Researcher: The target is a kinase with this sequence: MSAPKPRIAAPNASLAGHLLDQYAGRIARSRRPYIIGVSGLQGSGKSTLAREMKVQAEGRGWPTEVLSLDDFYYSRSDRELMAQQIHPLLRTRGVPGTHEIELLLSVLAALPQASDKLHVAWPHFDKGRDTRMPPSRWPRVTRPPKLVIVEGWALGIRPQPQVALDEPVNRLEREEDADGSWRHWVNKQLRGYQPLWRKFDALIVLQAPNWDVVRRWRGETEEELLARHAPLAMDAASMERFLQHFERLSRHALATLPALADSVVEYDDDRHMTGLTHS

The starting design is a 94-residue minibinder: MSERERLYKKAIDSLSKEPTDQEVKKIFIFIFKNFDKFTEKEQYQFYAFYVQAVSSSDLSPKEKKKLKDAFKEGMKLSKPFKGVREMQKIFGKN

Predicted complex (target, then binder):
Amino acid sequence: MSAPKPRIAAPNASLAGHLLDQYAGRIARSRRPYIIGVSGLQGSGKSTLAREMKVQAEGRGWPTEVLSLDDFYYSRSDRELMAQQIHPLLRTRGVPGTHEIELLLSVLAALPQASDKLHVAWPHFDKGRDTRMPPSRWPRVTRPPKLVIVEGWALGIRPQPQVALDEPVNRLEREEDADGSWRHWVNKQLRGYQPLWRKFDALIVLQAPNWDVVRRWRGETEEELLARHAPLAMDAASMERFLQHFERLSRHALATLPALADSVVEYDDDRHMTGLTHS
Amino acid sequence: MSERERLYKKAIDSLSKEPTDQEVKKIFIFIFKNFDKFTEKEQYQFYAFYVQAVSSSDLSPKEKKKLKDAFKEGMKLSKPFKGVREMQKIFGKN
């Protein structure tokens, strides 16, 4: 008699437990904070899974911290300057080049030094205000974690060959990046992300079926935010334009990240898990 | 213990003594004067602590950005020359 399919919700406590079981020996034996990357496109449930993994890892006696790549976005004022000096499309957070990667690398390097008298803190980004929170609101640790979970969209993604960037993939690129300078700049910024990817002792990929499903998942999330009157929530047209910033990289991630992953979690159109594979 | 290991330990121990704002300035001047003797990993560690200190300071957003940018440039070049100058300019010589 087969088990019923997983429910529609984002990754659940059972998945977090299975993933921790897979890596438990490596985590326990590590002489430094063990670092797991959790990669998932928009709407995949990567943040929820990372938080569940933290809760369960702590229940196993492993002090655990979650670092979101999103917390390392440059401030709104910094991105306005980038928009003026480099390319107008950089006003919108999210693509490679809009994260302060050196700081994330620095935090990972500093975590082993954390103590009651030497705290390690890192930014917290307010998506509703589209900028960093004041330092008094930054998360911090007072002891080295045993496990660090870095979660973000498209973790592990590699630069594309220059010829792959020749043709625009959507209206945004045709009309607002006609000469390709934005997408080439973004692709070049990925070179600076590779040292971060190399810090991962393991990479878990939450694999959506295709880009159209990712668009729908993210759109559903934003519709809920609009219904709650969240600050800076986007209407449907603004959401479509926003998503076009990520389409090229998201399609590339869907095609290439599973082969780079240590674990792949596969989902159907309704966010039900349909498979879990370890390499 | 090598010279680098002694300098590194001195910097970390000093940061771990709950330094006052003036002591933090002196610690980072010491770090910058010895910057090329530290490994790349150690330079990254110091950047995390530097950002905490700068971000919590009363400096303007423009000054905070200049200090962080100068430190990052020093890491890329493995040299402290811009970082020391920017710190001295912005914190003043009171």

Where do they meet?

Modeller: Mainly along the binder's third helix. It lies against a target helix bearing Leu103, Leu105, Ser106, Ala109 and Ala110, and reaches the loop from Leu118 to Ala121, along with Pro135 and Trp138. Target Glu100 offers a charged partner. All structures and binding effects here are model predictions, so experiments might show something different.

Researcher: Each step alters the parent, the best binder so far. Would you expect A48F + K65F to loosen its hold?

Modeller: Yes, the predicted hold loosens greatly, and no reliable pose emerges. Binder Ala48 sits against target Ser106, while Lys65 only grazes target Asp78 and Leu81. A phenyl ring may be too bulky at 48, though the two substitutions aren't separated.

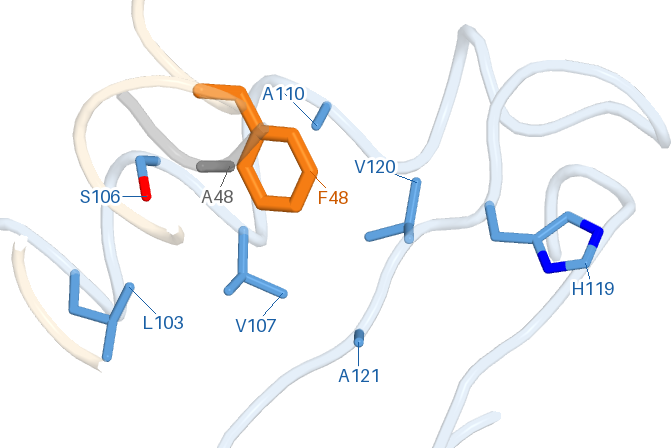
A48F near target Ser106, Val107 and Ala110, with the old side chain gray, the new one orange and target residues blue. The close-ups each come from a single predicted structure, whose polar contacts are dashed; some don't hold up in repeat predictions, and the text doesn't count them.

Researcher: Is it true that E18M + Y44I + Y47W + S55W would leave binding unaffected?

Modeller: No, predicted binding drops sharply, leaving the placement uncertain. In the parent, Tyr44 rests on target Leu105 and Ser106, Tyr47 hydrogen-bonds to target Glu100, and Ser55 meets target Pro135 and Trp138. Glu18 is peripheral. Tryptophan lacks tyrosine's hydroxyl and is far bigger than serine, so either lost bonding or crowding could contribute.

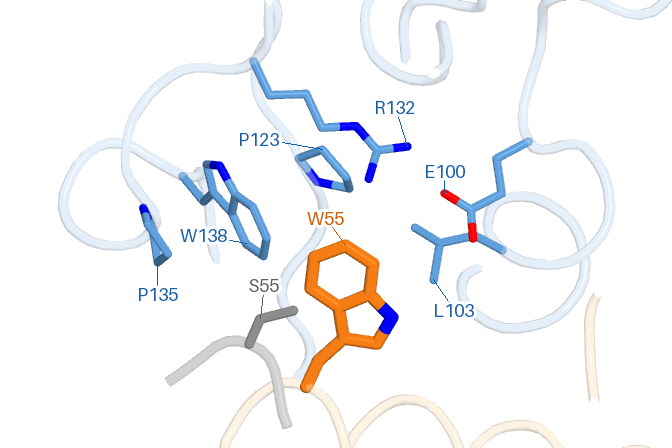
S55W beside target Pro135 and Trp138.

Researcher: Does E18H + Y47R + A48G + K76A strengthen binding?

Modeller: No, computed binding gets much weaker, with no dependable pose. Arginine might seem suited to target Glu100, but it removes the Tyr47 ring that lies on target Glu102, Leu103 and Ser106. Glycine at 48 gives up a methyl group and may destabilize the helix. Binder Glu18 and Lys76 have little or no contact to lose.

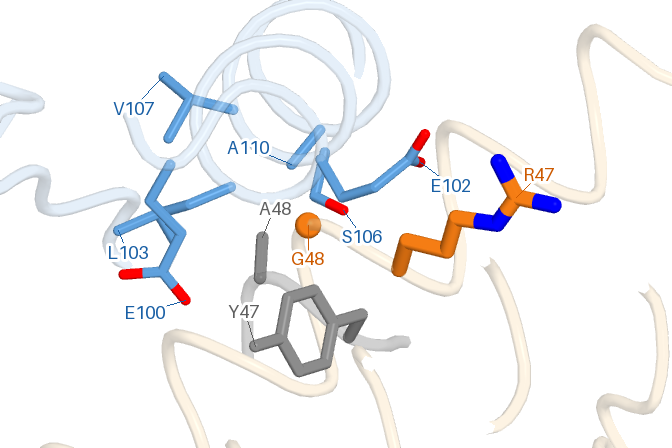
Y47R and A48G near target Glu100, Leu103 and Ser106.

Researcher: Does the E18Y + Y44H + F49L + Q52F variant hold on more tightly?

Modeller: Seemingly not; its modelled grip is far looser and its position unresolved. The parent's Phe49 covers a hydrophobic patch of target Ala110, Leu118 and Val120, which leucine may fill less well. Binder Gln52 hydrogen-bonds to the target backbone at His119 and Ala121, as phenylalanine's side chain cannot. No single substitution can be blamed.

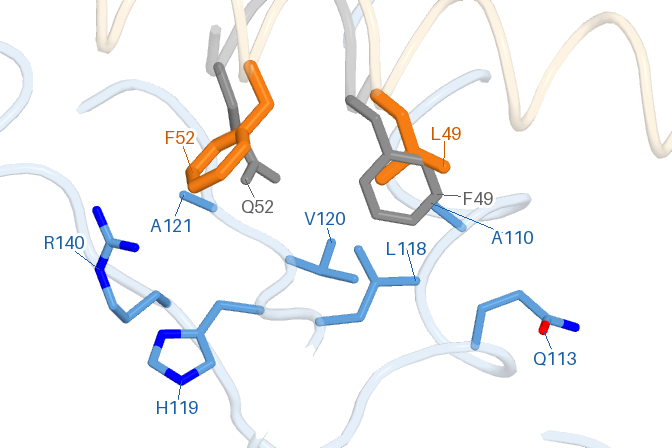
Q52F and F49L near target Leu118, Val120 and Ala121, with the variant overlaid on the parent's pose.

Researcher: Does S55E + L77D make this a weaker binder?

Modeller: Not weaker; it is predicted to be stronger, and becomes the parent. Binder Glu55 meets target Pro135 and Trp138 just as serine did, and position 77 stays off the interface. Glutamate's longer side chain might lie better against those rings, but the contacts don't explain the gain.

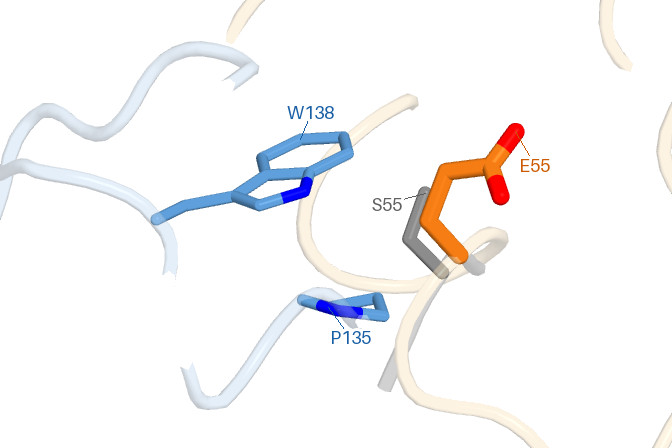
S55E with target Pro135 and Trp138.

Researcher: Would you expect S16Y + Y44N + Q45N + F49L to loosen the hold?

Modeller: Yes, severely in the prediction, which finds no convincing pose. Binder Gln45 hydrogen-bonds to the backbone of target Ala109, and the shorter asparagine may not reach. Aromatic rings also disappear at 44 and 49, while Ser16 only skims the target. Reduced packing along the helix is a plausible cause.

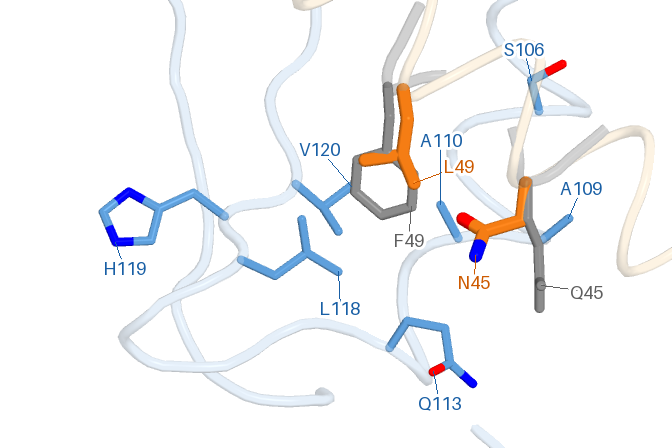
F49L and Q45N near target Ala109, Ala110 and Leu118, superimposed on the parent's pose.

Researcher: Is it true that D36E + Y44L + Q52V + P80A would leave binding unaffected?

Modeller: No, predicted binding rises, and all four carry forward. Binder Leu44 keeps tyrosine's packing on target Leu105 and Ser106 and the backbone hydrogen bond to Ser106. Val52 trades glutamine's hydrogen bonds for hydrophobic contact with target Trp138, and binder Lys65 now settles against target Leu81. Positions 36 and 80 make no lasting contact. Credit belongs to the set, but evidently neither the ring at 44 nor the amide at 52 is essential.

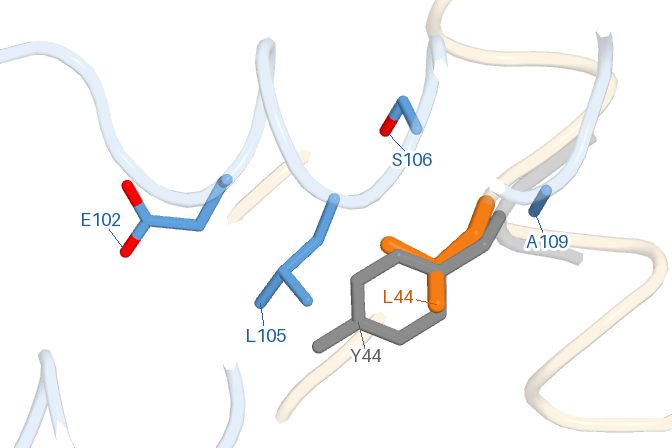
Y44L against target Leu105 and Ser106.

Researcher: Does K41Y + L44V + V52I + P61K strengthen binding?

Modeller: No, it is predicted to get far weaker, without a trustworthy pose. Binder Lys41 and Pro61 only brush the target, whereas Leu44 and Val52 pack against it. Valine at 44, like isoleucine earlier, branches close to the backbone and may fit poorly there. Isoleucine could also crowd position 52.

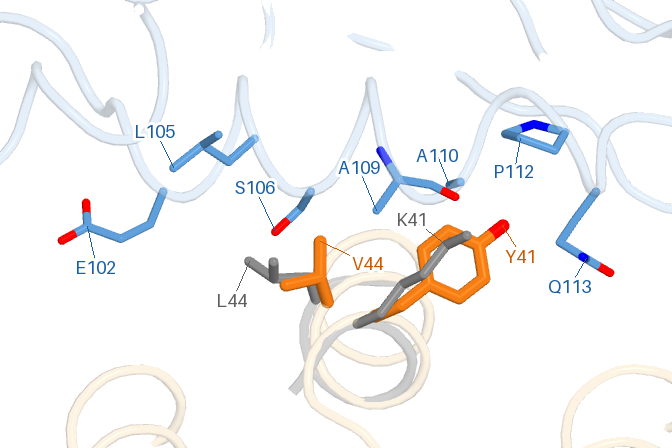
L44V and K41Y near target Leu105, Ser106 and Ala109, placed on the parent's pose.

Researcher: Does the K41E + K66E variant hold on more tightly?

Modeller: Seemingly not; its computed grip stays similar, so the parent stands. Binder Glu41 rests on target Ala109, which lysine hardly reached, and position 66 remains out of contact. The two charge reversals together seem to be tolerated.

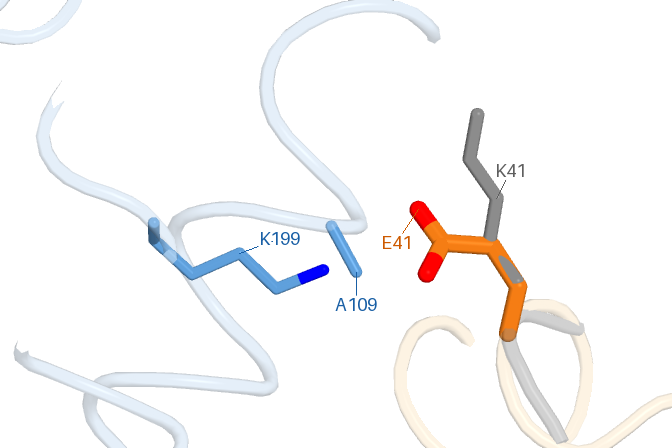
K41E with target Ala109 and Lys199.

Researcher: Does L15I + K41R make it a weaker binder?

Modeller: Not weaker, just about equivalent in the prediction, and neither is kept. Binder Ile15 makes firmer contact with target Leu118 than leucine did, while Arg41 only skirts target Ala109 and Pro112. These conservative changes at the rim appear to matter little.

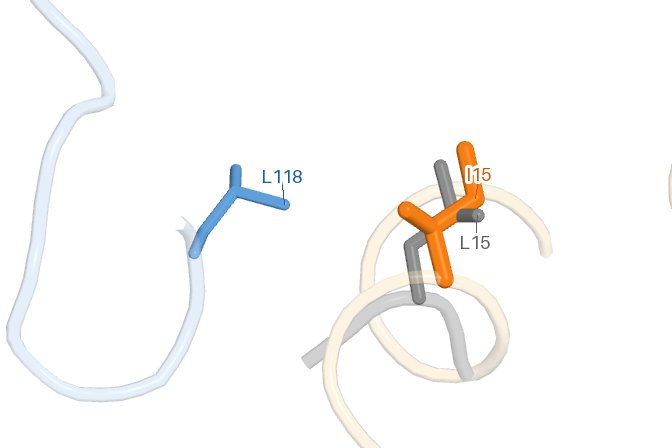
L15I next to target Leu118.

Researcher: Would you expect S16V + Q45W + E55V + K72L to loosen the hold?

Modeller: Yes, the modelled hold loosens, despite some new contacts. Binder Val16 packs on target Lys117 and Leu118. Trp45 keeps the hydrogen bond to target Ala109 and adds Gln113, and Val55 retains glutamate's partners. But Leu72 loses lysine's salt bridge to target Glu100, and binder Leu44, Tyr47 and Val51 slip off target Leu105, Glu102 and Trp138, respectively. Those losses may outweigh the additions.

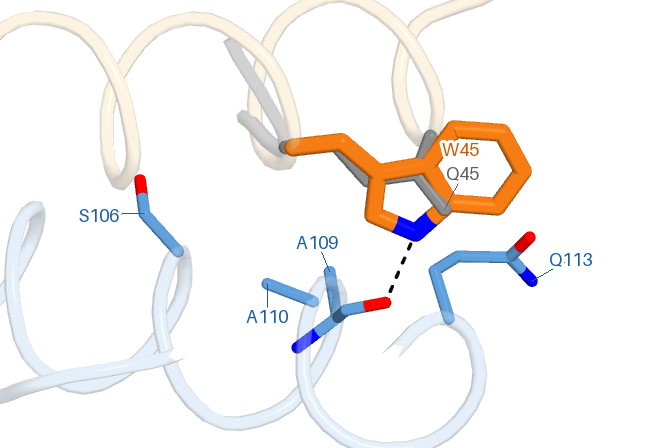
Q45W beside target Ala109, Ala110 and Gln113.

Researcher: Is it true that L44N + Q45V + V51L + E55W would leave binding unaffected?

Modeller: No, predicted binding falls steeply, and no clear pose remains. Asparagine puts a polar group where binder Leu44 meets target Leu105, and valine's side chain cannot supply Gln45's hydrogen bond. Binder Val51, against target Leu103 and Trp138, grows larger, as does position 55. Both variants with Trp55 fare badly, though each carries other suspects.

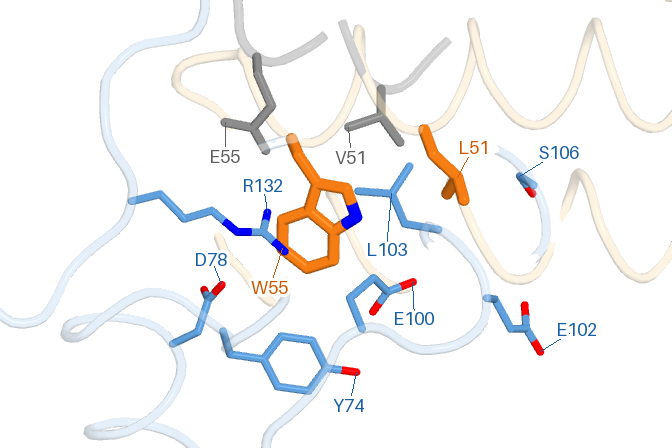
E55W and V51L near target Glu100, Leu103 and Arg132.

Researcher: Does V24A + K41E + A48S + K68F strengthen binding?

Modeller: Yes, it strengthens predicted binding and becomes the parent. Binder Glu41 packs on target Ala109 and now forms a salt bridge with target Lys199. Ser48 stays small and keeps touching target Ser106. Phe68 makes no steady contact but removes a positive charge near target Arg132, and position 24 is away from the interface. Binder Gly83 and Val84 engage target Glu102 as Tyr47 leaves it, and Val52 gains target Ala121. Binder Lys65 loses target Leu81, and Lys72 loses its salt bridge.

Better charge matching may help, but K41E brought no gain when paired with K66E, so it cannot simply take the credit.

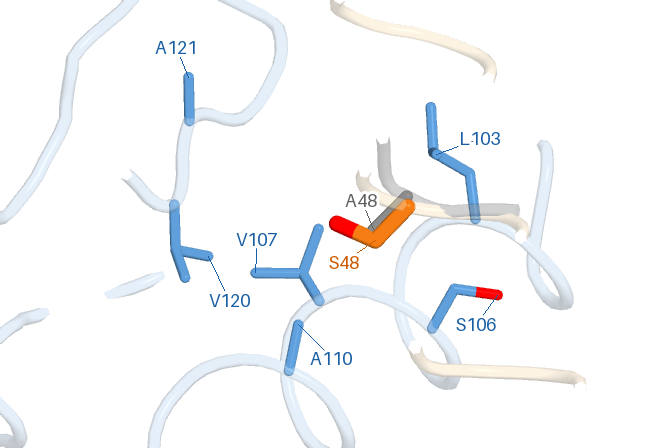
A48S near target Ser106, Val107 and Ala110.

Researcher: Does the L44S + F49M variant hold on more tightly?

Modeller: Seemingly not; its predicted grip loosens. Binder Ser44 still touches target Ser106 but loses Leu105 and the backbone hydrogen bond. Met49 keeps target Leu118 but gives up Ala110 and Val120. Binder Ser48 gains hydrogen bonds to target Ser106 and contact with Val107, apparently too little to offset the lost hydrophobic packing.

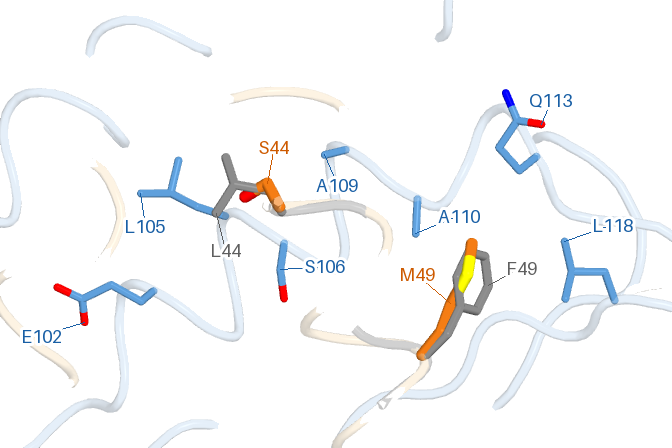
F49M and L44S near target Leu105, Ser106, Ala110 and Leu118.

Researcher: Which design is best overall?

Modeller: The one combining S55E + L77D, D36E + Y44L + Q52V + P80A and V24A + K41E + A48S + K68F. It is predicted to bind far better than the starting design, with a confidently modelled interface.

Its sequence is: MSERERLYKKAIDSLSKEPTDQEAKKIFIFIFKNFEKFTEEEQLQFYSFYVVAVESSDLSPKEKKKLFDAFKEGMKDSKAFKGVREMQKIFGKN

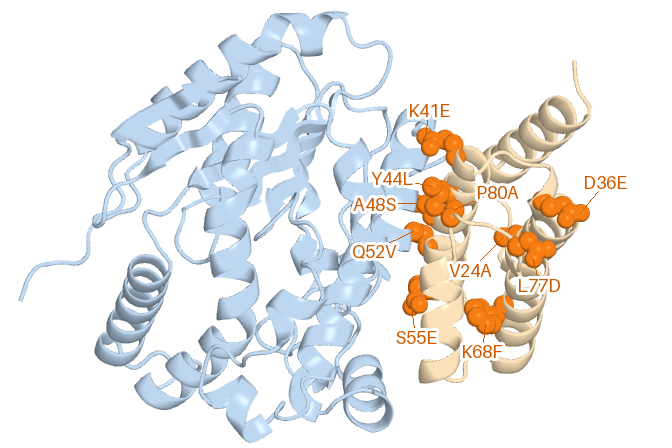
The final complex, with the target pale blue, the binder pale orange and side chains that differ from the start as orange spheres.

Researcher: What does this target want from a binder?

Modeller: The predictions favor a closely fitting third helix. On the binder, that means leucine at 44 against target Leu105 and Ser106, and phenylalanine at 49 over target Ala110, Leu118 and Val120. Gln45 and Tyr47 supply hydrogen bonds to target Ala109 and Glu100. Position 48 suits a small residue, alanine or serine. Valines at 51 and 52 meet target Leu103 and Trp138, respectively, and glutamates at 41 and 55 face target Lys199 and Pro135.

The final model has further support from binder Met87, Ile90 and Phe91 around target Leu81 and Met82, and from binder Tyr8, Ile12 and Glu18 at target Gln113, Leu118 and Lys117.

The predictions disfavor large rings at 48, 52 or 55, polar or beta-branched residues at 44, and replacing Gln45, Tyr47 or Phe49. Since every step combines substitutions, these are tendencies rather than isolated effects.